The target is a tail protein known from a viral metagenome, possibly one domain of a longer chain: MNHKIQSVTLVTAGTRVRFSTSTAPWRAVTVRARPSNGSMTYVGSSDVAAGTGIQLDAGDTFTFGAEERTHSGISLASFYMDGDLAGDIVDYWAHN

The binder is an antibody Fv, a heavy-chain and a light-chain variable domain, and the first template is: VH: QVQLQQSGPGLVKPSGTLSLTCAVSGASEDFFGYYSWVRQSPGRGLEWIGGIFFTGSTYYSPSLKSRVTMSVDQPKNQFSLHLTSVTAADTAVYYCAREYDDSDYWGQGTLVTVSS VL: DIQLTQSPSSLSVSVGDRVTITCRASQAVNDWLAWYQQKPGKAPKLLLYAADKLASGVPSRFSGSGSGTDFTLTISSLQPEDFATYYCQHDYDYTFFGGGTKVEIK

A model of the two together, with the target as the first chain:
């Protein structure tokens, strides 16, 4: 399958969780804060935090797209989540 | 345990519309996943019809996209297929499927016959 | 469209045999190739994804290799439950299945 559908769970509030170690290139990555989450989650690069990542209320979605001019694509290994409540979940879908 | 249950009529008249629904049970992730329809006929083998993500984003087979519509009903944990202007060439066993993580889940199959 | 050609179309083999099935894409599909098993009257079942990764619950006698255009599925020692039809599938640009390879008892 040329897509990857997975979830990441926050173990400790304030401690980032990496999406994957895979460097496979994707054209887009769609994230969704699980609707049953109790607080905010954040998605971004290795420096993700409340002020530096995309902020997601429960149920929010966001799509990261690869730039057409950069042939490199988007790697799940460059994505991290963090959040305010341990046990909160980010669902993700990497696709082309 | 995730289970997919198909429903819909098995006989459709030529030029009519084929309509099938797939009900998903046992998924704890609130319908998150990739959902697809695949059909199989004796002379053609397996043919992907299209896929739909839980967000409602759709991808259709190039050969069928002018006649196919898929939709999700997240409150009911269901997704549906509509194929218009059917002919005898659309006679096949239709399967619904779900992908999540490294696993796939399939419906039981529905033979749809296009006949007058 | 990127077509998949499987060979052979059928095999006649015995329990314990090593089975190799090939799938060739008309254009490169990276490692975005899956293998499915289907028994008569049943839905397909995922065996391998990303060319060489085992799906959940699939026995280790199944393995895959290849990238780009040429891919193989290998069953190291055929078991009675492995008599089935095998399909390759890519989803690099839309989704297409190969024509199938029927593995029959000799």
């Amino acid at each position: 399958m040329n897509h990857k559908i997975q979830s990441v769970t926050l173990v400790t509030a304030g401690t980032r969780v990496r999406f994957s170690t895979s460097t496979a290139p994707w054209r887009a990555v769609t994230v969704r804060a699980r609707p049953s989450n109790g607080s905010m989650t954040y998605v971004g690069s290795s420096d993700v935090a409340a002020g530096t990542g995309i902020q997601l209320d429960a149920g929010d979605t966001f799509t990261f797209g690869a730039e057409e001019r950069t042939h490199s694509g988007i790697s799940l290994a460059s994505f991290y989540m963090d959040g305010d409540l341990a046990g909160d979940i980010v669902d993700y879908w990497a696709h082309n | 345990q995730v289970q997919l249950q198909q429903s819909g009529p098995g006989l459709v008249k030529p030029s009519g519309t084929l309509s099938l629904t797939c009900a998903v049970s046992g998924a704890s992730e609130d319908f998150f996943g990739y959902y697809s329809w695949v059909r199989q006929s004796p002379g053609r083998g397996l043919e992907w019809i299209g896929g739909i993500f839980f967000t409602g984003s759709t991808y259709y087979s190039p050969s069928l996209k002018s006649r196919v519509t898929m939709s999700v009903d997240q409150p009911k944990n269901q997704f549906s297929l509509h194929l218009t202007s059917v002919t005898a060439a659309d006679t096949a066993v239709y399967y619904c499927a779900r992908e999540y993580d490294d696993s796939d889940y399939w419906g039981q199959g529905t033979l749809v016959t296009v006949s007058s | 469209d990127i077509q998949l050609t499987q060979s052979p179309s059928s095999l006649s083999v015995s329990v314990g045999d090593r089975v190799t099935i090939t799938c060739r894409a008309s254009q490169a599909v990276n490692d975005w190739l899956a293998w499915y098993q289907q028994k008569p009257g049943k839905a397909p079942k995922l065996l391998l994804y990303a060319a060489d990764k085992l799906a959940s619950g699939v026995p280790s006698r199944f393995s895959g290799s290849g990238s780009g255009t040429d891919f193989t599925l290998t069953i190291s020692s055929l078991q009675p439950e492995d008599f089935a039809t095998y399909y390759c599938q890519h989803d690099y640009d839309y989704t297409f299945f190969g024509g199938g390879t029927k593995v029959e008892i000799k």

Residue numbers run sequentially along each chain as shown. Every structure here is a model, and every change in binding is a computed prediction, not a laboratory result.

The site combines the target's first residues, Met1 to Ser7, with a basic stretch around Arg32 and Arg34 and a strand carrying Asp91, Tyr92 and Trp93. It therefore offers greasy surface, positive charge and exposed backbone side by side. In the template, heavy-chain Phe32, Tyr34, Phe53 and Tyr100 all rest against target Ile5, and heavy-chain Asp101 pairs with Ile5 backbone to backbone. Heavy-chain Glu29 uses its backbone to hydrogen-bond target Arg32. The light chain covers the target's tip, with Trp32 and Tyr92 at Asn2 and Asp91 at Met1.

Each variant below changes the current template, which is replaced only when a variant is predicted to bind better.

### Variant 1: heavy-chain Phe54→Trp

This single substitution in CDR-H2 is predicted to bind worse, so the template stays. Phe54 sits near target Arg32 and Trp93 but makes no lasting contact in this template. The model finds no reliable placement for the variant, so Trp54's contacts cannot be read. Trp is bulkier than Phe, and the extra size may be hard to accommodate here.

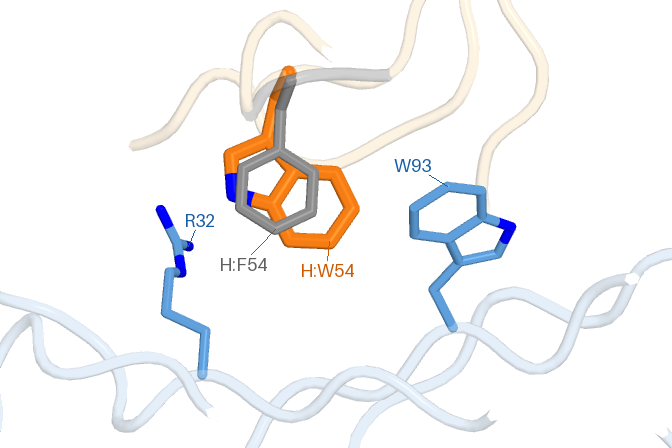
Heavy-chain Phe54→Trp near target Arg32 and Trp93, with the old side chain gray, the new one orange and the target blue; the variant is laid onto the earlier design's pose. In every panel, a dashed line is a polar contact in that particular model; a bond that most other predictions lack is treated as absent in the text.

### Variant 2: heavy-chain Ser28→Gly and Ser57→Gly, light-chain Asp91→Tyr

With all three substitutions together, the modelled interface deteriorates, and the template is kept. Heavy-chain Ser28, in CDR-H1, only grazes target Arg34, and Ser57, in CDR-H2, has no stable partner. Light-chain Asp91, in CDR-L3, lies against target Met1, so it has the most contact to lose. Tyr removes its negative charge and adds bulk, which may not suit the spot. The new interface is not reliably modelled, and the three effects cannot be separated.

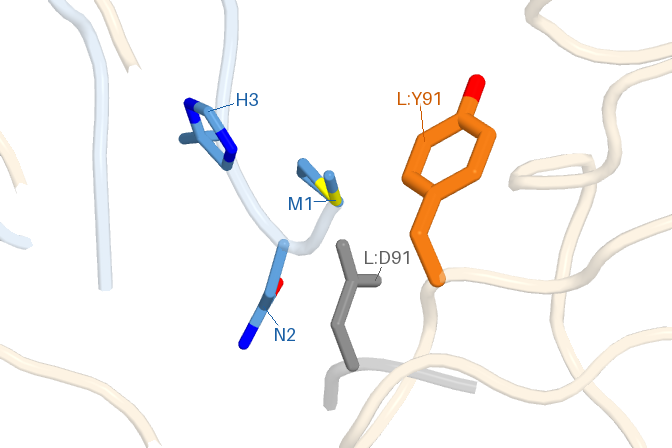
Light-chain Asp91→Tyr beside target Met1, Asn2 and His3.

### Variant 3: heavy-chain Phe32→Met and Phe54→Glu, light-chain Ala50→Phe

This combination is predicted to diminish binding and is not carried forward. Heavy-chain Phe32 is central in CDR-H1, touching target Ile5, Arg32, Asp91 and Tyr92. Met keeps the greasy character but gives up the aromatic ring, a plausible part of the loss. Phe54 and light-chain Ala50 have no firm target contact beforehand. The variant's own contacts are too uncertain to interpret, so no single substitution can be blamed.

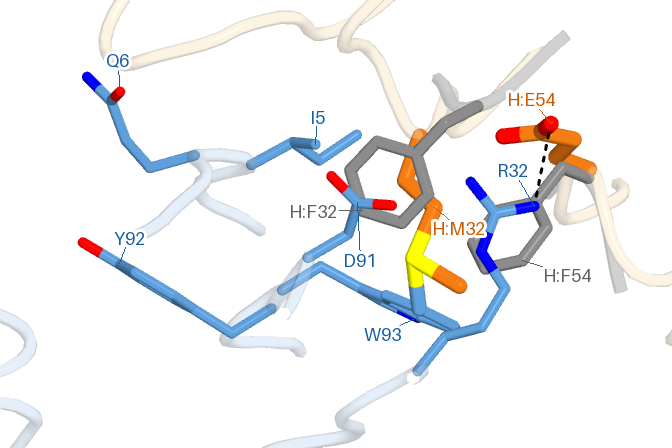
Heavy-chain Phe32→Met and Phe54→Glu, with target Ile5, Gln6, Arg32, Asp91, Tyr92 and Trp93.

### Variant 4: heavy-chain Glu29→Val, Asp30→Asn and Phe54→Ile

The trio is predicted to bind worse, leaving the template unchanged. Glu29 holds target Arg32 through its backbone, while Asp30 lightly touches Arg32 and Pro35. Two of the substitutions remove negative charge next to target arginines, which may weaken the attraction there. Phe54→Ile also swaps an aromatic side chain for a smaller aliphatic one. No dependable placement emerges, so the shares of blame stay unknown.

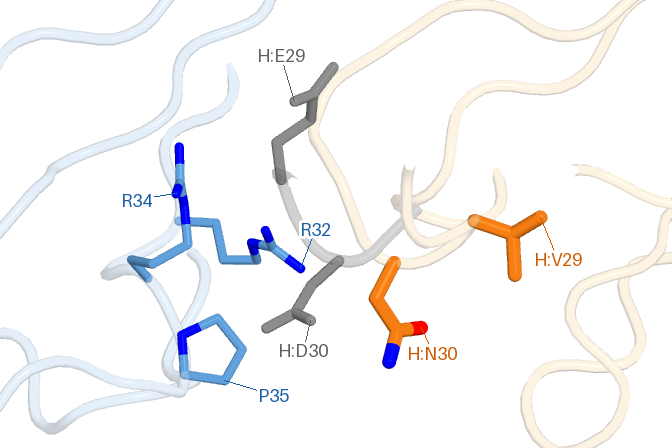
Heavy-chain Asp30→Asn and Glu29→Val near target Arg32, Arg34 and Pro35, with the variant laid onto the earlier design's pose.

### Variant 5: light-chain Ala34→Tyr

Predicted binding is essentially unchanged, and the template stays. Position 34 in CDR-L1 has no lasting target contact before or after the substitution. Elsewhere, heavy-chain Asp30 gains a salt bridge with target Arg32, Thr55 meets Trp93, and Asp101 bonds to the backbone of Ser7, while Tyr100 loses its hydrogen bond to Ser7. These distant shifts bring no net predicted gain.

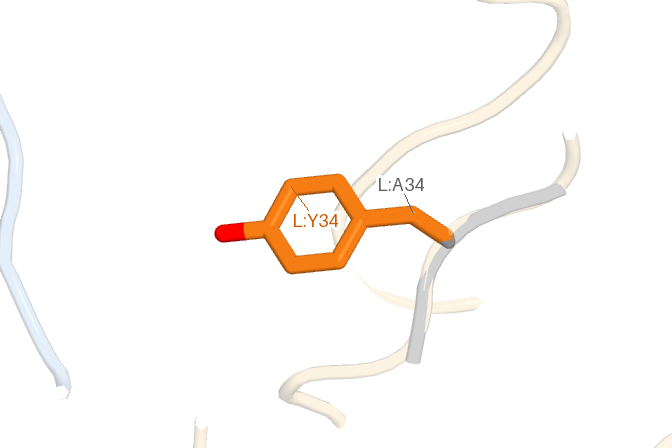
Light-chain Ala34→Tyr, with no target residue close enough to be drawn and the old binder laid onto the new pose.

### Variant 6: heavy-chain Tyr34→Trp and Phe53→Ile, light-chain Tyr94→Pro

This set is predicted to bind better and becomes the new template. Heavy-chain Trp34 keeps Tyr34's contacts with target His3 and Ile5 and adds Trp93, as its larger aromatic surface might allow. Ile53 still covers Ile5 and Trp93, so the smaller greasy side chain suffices for those contacts. Light-chain position 94 has no stable target contact either way. Heavy-chain Asp102 and light-chain Tyr49 gain polar links to target Lys4, while Glu29 loses its backbone bond to Arg32. The three substitutions share the credit.

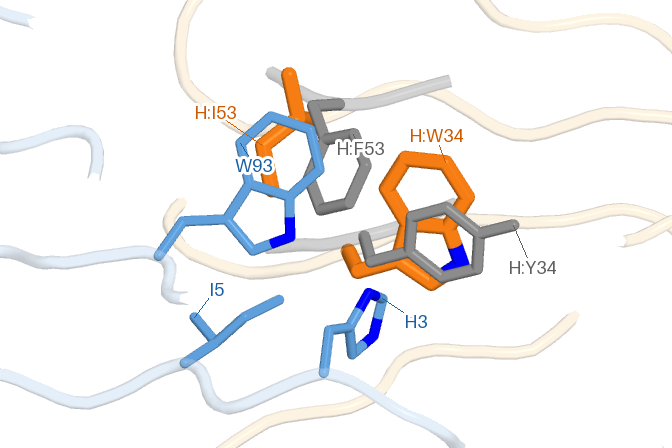
Heavy-chain Tyr34→Trp and Phe53→Ile around target His3, Ile5 and Trp93.

### Variant 7: light-chain Leu33→Phe

Predicted binding stays about level, so the template is retained. Leu33, in CDR-L1, gives a backbone hydrogen bond to target Asn2; Phe33 merely brushes that residue. Hydrogen bonds from heavy-chain Glu99 to His3, light-chain Tyr49 to Lys4 and light-chain Asp91 to the backbone of Asn2 also disappear. So many losses would suggest a poorer result, and the contacts do not explain why the prediction holds steady.

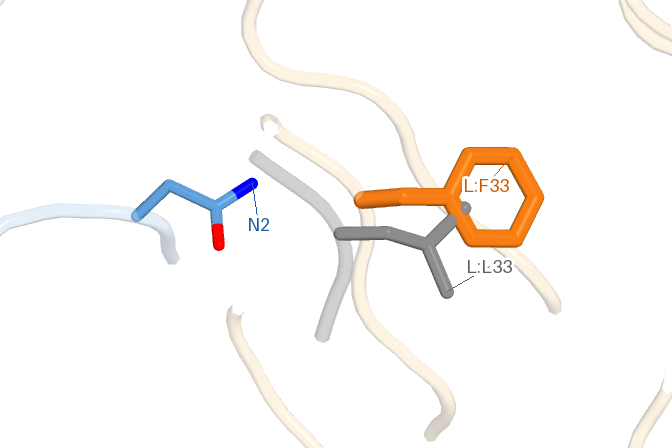
Light-chain Leu33→Phe beside target Asn2.

### Variant 8: heavy-chain Glu29→Asp

Here the modelled interface improves, and Asp29 enters the template. Glu29 hydrogen-bonds target Ser36; the shorter Asp29 instead lies loosely near Arg32 and Arg34. Its neighbor Asp30 now bonds to Arg32 through its backbone and to both the backbone and side chain of Ser36. Shortening residue 29 while keeping its charge may make room for Asp30 to take over. Bonds from heavy-chain Glu99 to His3 and light-chain Tyr49 to Lys4 are lost, yet the overall prediction is favorable.

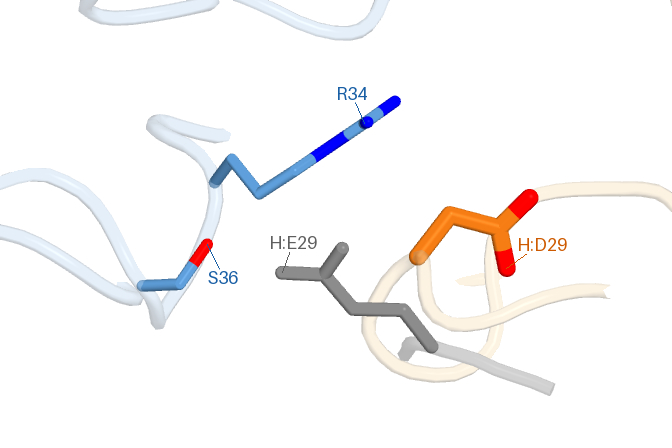
Heavy-chain Glu29→Asp near target Arg34 and Ser36.

### Variant 9: heavy-chain Asp30→Ile and Phe54→Tyr, light-chain Leu33→Gln

Together these substitutions are predicted to bind far worse, and the template stands. Asp30 now carries the bonds to Arg32 and Ser36 and also lies against Arg34 and Pro35. Ile cannot replace its charge or its side-chain hydrogen bonds, a likely contributor to the drop. Phe54 has meanwhile become a busy contact, reaching Ile5, Arg32, Asp91, Tyr92 and Trp93; Leu33 only skims Asn2. The variant has no trustworthy placement, and the individual effects remain tangled.

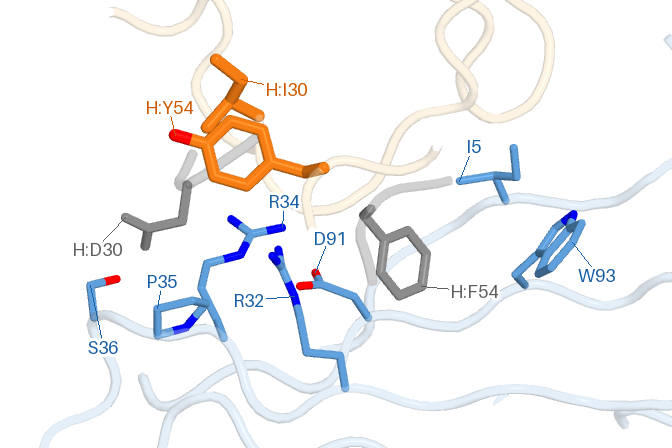
Heavy-chain Phe54→Tyr and Asp30→Ile, with target Ile5, Arg32, Arg34, Pro35, Ser36, Asp91 and Trp93 and the variant laid onto the earlier design's pose.

### Variant 10: heavy-chain Asp29→Glu and Asp101→Phe, light-chain Asp91→His

This trio is predicted to diminish binding severely and is set aside. Heavy-chain Glu29 has no stable target contact, and Asp30 loses its side-chain bonds to Ser36. In CDR-H3, Phe101 keeps the backbone pairing with Ile5 and the contact with Gln6, but without a negative charge it cannot keep Asp101's salt bridge to Lys4. Light-chain His91 still touches Asn2 and gains backbone pairing with Met1 and Asn2. The lost charge at position 101 may matter, but the test does not isolate it.

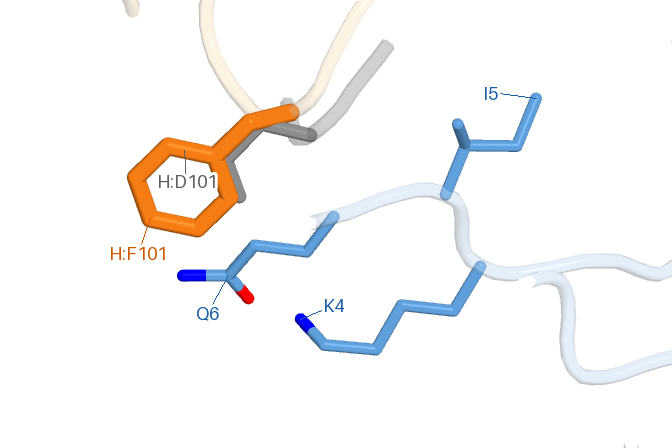
Heavy-chain Asp101→Phe near target Lys4, Ile5 and Gln6.

### Variant 11: heavy-chain Phe54→Leu, light-chain Trp32→Thr

The pair makes the modelled interface much worse, so the template holds. Leu54 retains only a light touch on Arg32 where Phe54 covered five target residues, a loss consistent with its smaller, non-aromatic side chain. Light-chain Thr32 keeps the backbone bond and contact with Asn2 but no longer reaches Asn96. Heavy-chain Asp30 also loses several contacts, including its backbone bond to Arg32. Both substitutions remove aromatic surface, and their separate costs are unknown.

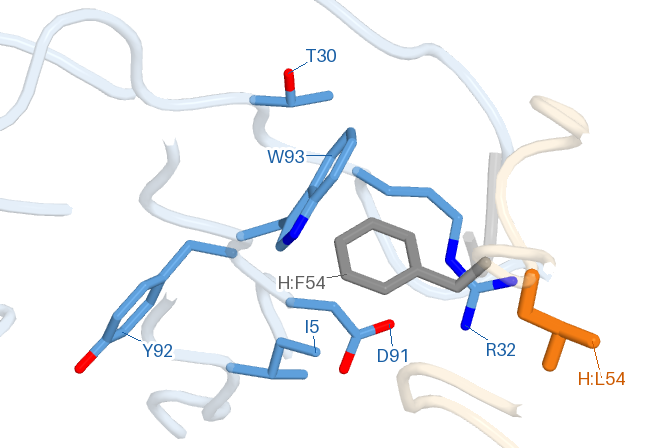
Heavy-chain Phe54→Leu among target Ile5, Thr30, Arg32, Asp91, Tyr92 and Trp93.

### Variant 12: heavy-chain Asp30→Leu and Trp34→Asn, light-chain Trp32→Gln

Predicted binding is far worse for this set, and nothing is carried forward. Heavy-chain Asp30 is again the bonding partner of Arg32 and Ser36, Trp34 covers Met1, His3 and Ile5, and light-chain Trp32 touches Asn2 and Asn96. The substitutions put a greasy side chain where a charged one was and polar ones where two broad aromatics were, plausibly a poor exchange at this site. The resulting contacts cannot be read with confidence, nor the losses apportioned.

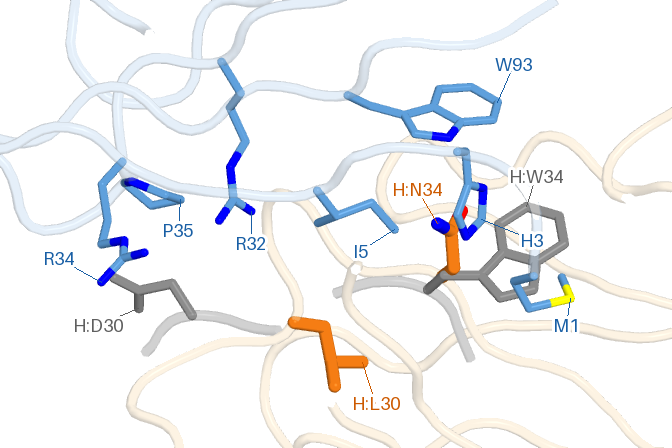
Heavy-chain Asp30→Leu and Trp34→Asn, with target Met1, His3, Ile5, Arg32, Arg34, Pro35 and Trp93 and the variant laid onto the earlier design's pose.

### Variant 13: heavy-chain Phe31→Ala

This lone substitution is predicted to bind worse, and the template remains. Phe31, in CDR-H1, makes only slight contact with Arg32; Ala31 lightly meets Arg32, Arg34 and Asp91. Nearby, Asp30 loses Pro35, Phe32 loses Gln6, and Phe54 loses its backbone bond to Arg32. New contacts from heavy-chain Trp48, Glu99 and Tyr100 do not offset this in the prediction. Perhaps the large ring of Phe31 helps support its neighbors.

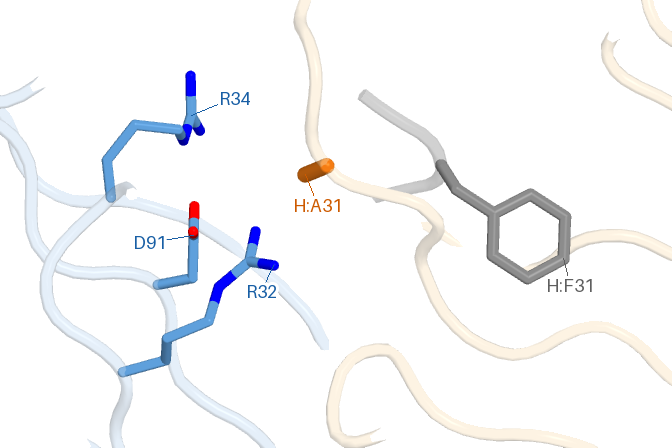
Heavy-chain Phe31→Ala near target Arg32, Arg34 and Asp91, with the old binder laid onto the new pose.

### Variant 14: light-chain Asn30→Leu and Tyr49→Asn

The pair is predicted to boost binding and becomes the template. Light-chain position 30, in CDR-L1, has no firm target contact before or after. Tyr49, a framework residue, lightly touches Asn2 and Lys4, and Asn49 lightly touches Met1 instead. These small changes do not explain the gain, and neither substitution can claim it alone.

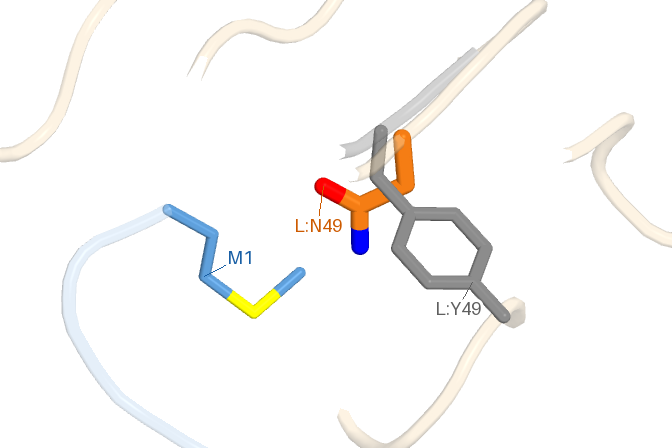
Light-chain Tyr49→Asn near target Met1, with the old binder laid onto the new pose.

### Variant 15: heavy-chain Asp30→Ile and Ile53→Tyr, light-chain Asp93→Phe

This combination is predicted to bind far worse, so the template is unchanged. Heavy-chain Ile30 has none of Asp30's bonds to Arg32 and Ser36, as expected of an uncharged, greasy side chain. Tyr53 actually gains contact and a hydrogen bond with His3, and light-chain Phe93 now meets Asn2. The binder also settles differently on the target: Asp29 loses its backbone bond to Arg32, and Phe54 loses Ile5. Added contacts at two positions do not rescue the prediction.

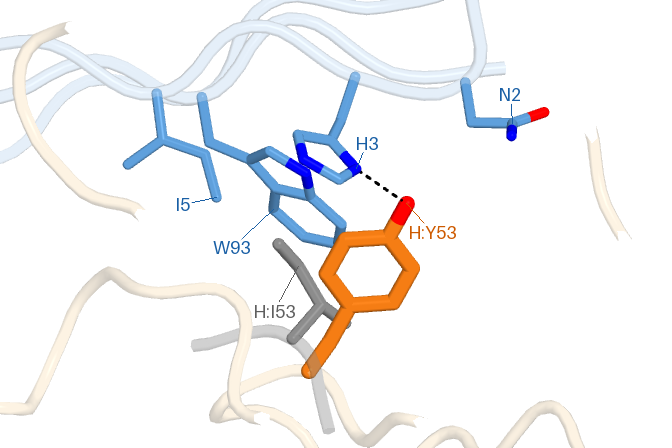
Heavy-chain Ile53→Tyr near target Asn2, His3, Ile5 and Trp93, with the old binder laid onto the new pose.

### The final design

The best design is the template set by variant 14. It combines heavy-chain Glu29→Asp, Tyr34→Trp and Phe53→Ile with light-chain Asn30→Leu, Tyr49→Asn and Tyr94→Pro, and is predicted to bind far better than the start: VH: QVQLQQSGPGLVKPSGTLSLTCAVSGASDDFFGWYSWVRQSPGRGLEWIGGIIFTGSTYYSPSLKSRVTMSVDQPKNQFSLHLTSVTAADTAVYYCAREYDDSDYWGQGTLVTVSS VL: DIQLTQSPSSLSVSVGDRVTITCRASQAVLDWLAWYQQKPGKAPKLLLNAADKLASGVPSRFSGSGSGTDFTLTISSLQPEDFATYYCQHDYDPTFFGGGTKVEIK

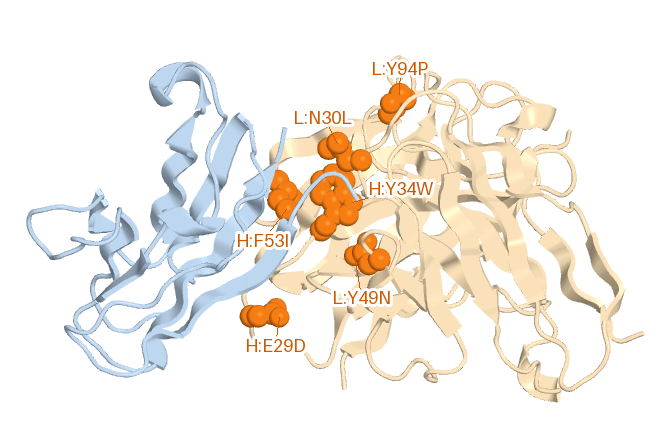
The whole final complex, with the target pale blue, the binder pale orange and the side chains that differ from the start shown as orange spheres.

### What this target wants from a binder

The predictions favor a greasy, largely aromatic heavy-chain surface over target Ile5 and the Asp91 to Trp93 strand. Phe32 and Phe54 sit at its center. Every replacement tried at 54 fares worse, including Trp on its own, so Phe is the safest choice there. Trp suits position 34 and Ile suits 53, though both arrived in one combination. Phe31 is worth keeping despite its slight contact.

Beside the target's arginines, the predictions favor short, negatively charged side chains. Asp at 29 is supported by a single-substitution test. Asp30 bonds to Arg32 and Ser36, and every variant that replaces it does worse, though always alongside other changes; greasy side chains there look especially risky.

At the target's first residues, heavy-chain Asp101 and light-chain Trp32 and Asp91 are best left alone, since the variants altering them all lose predicted binding, again in combinations. Light-chain positions 33 and 34 tolerate a larger aromatic without clear gain. Leu30 and Asn49 help as a pair, for reasons the contacts do not reveal.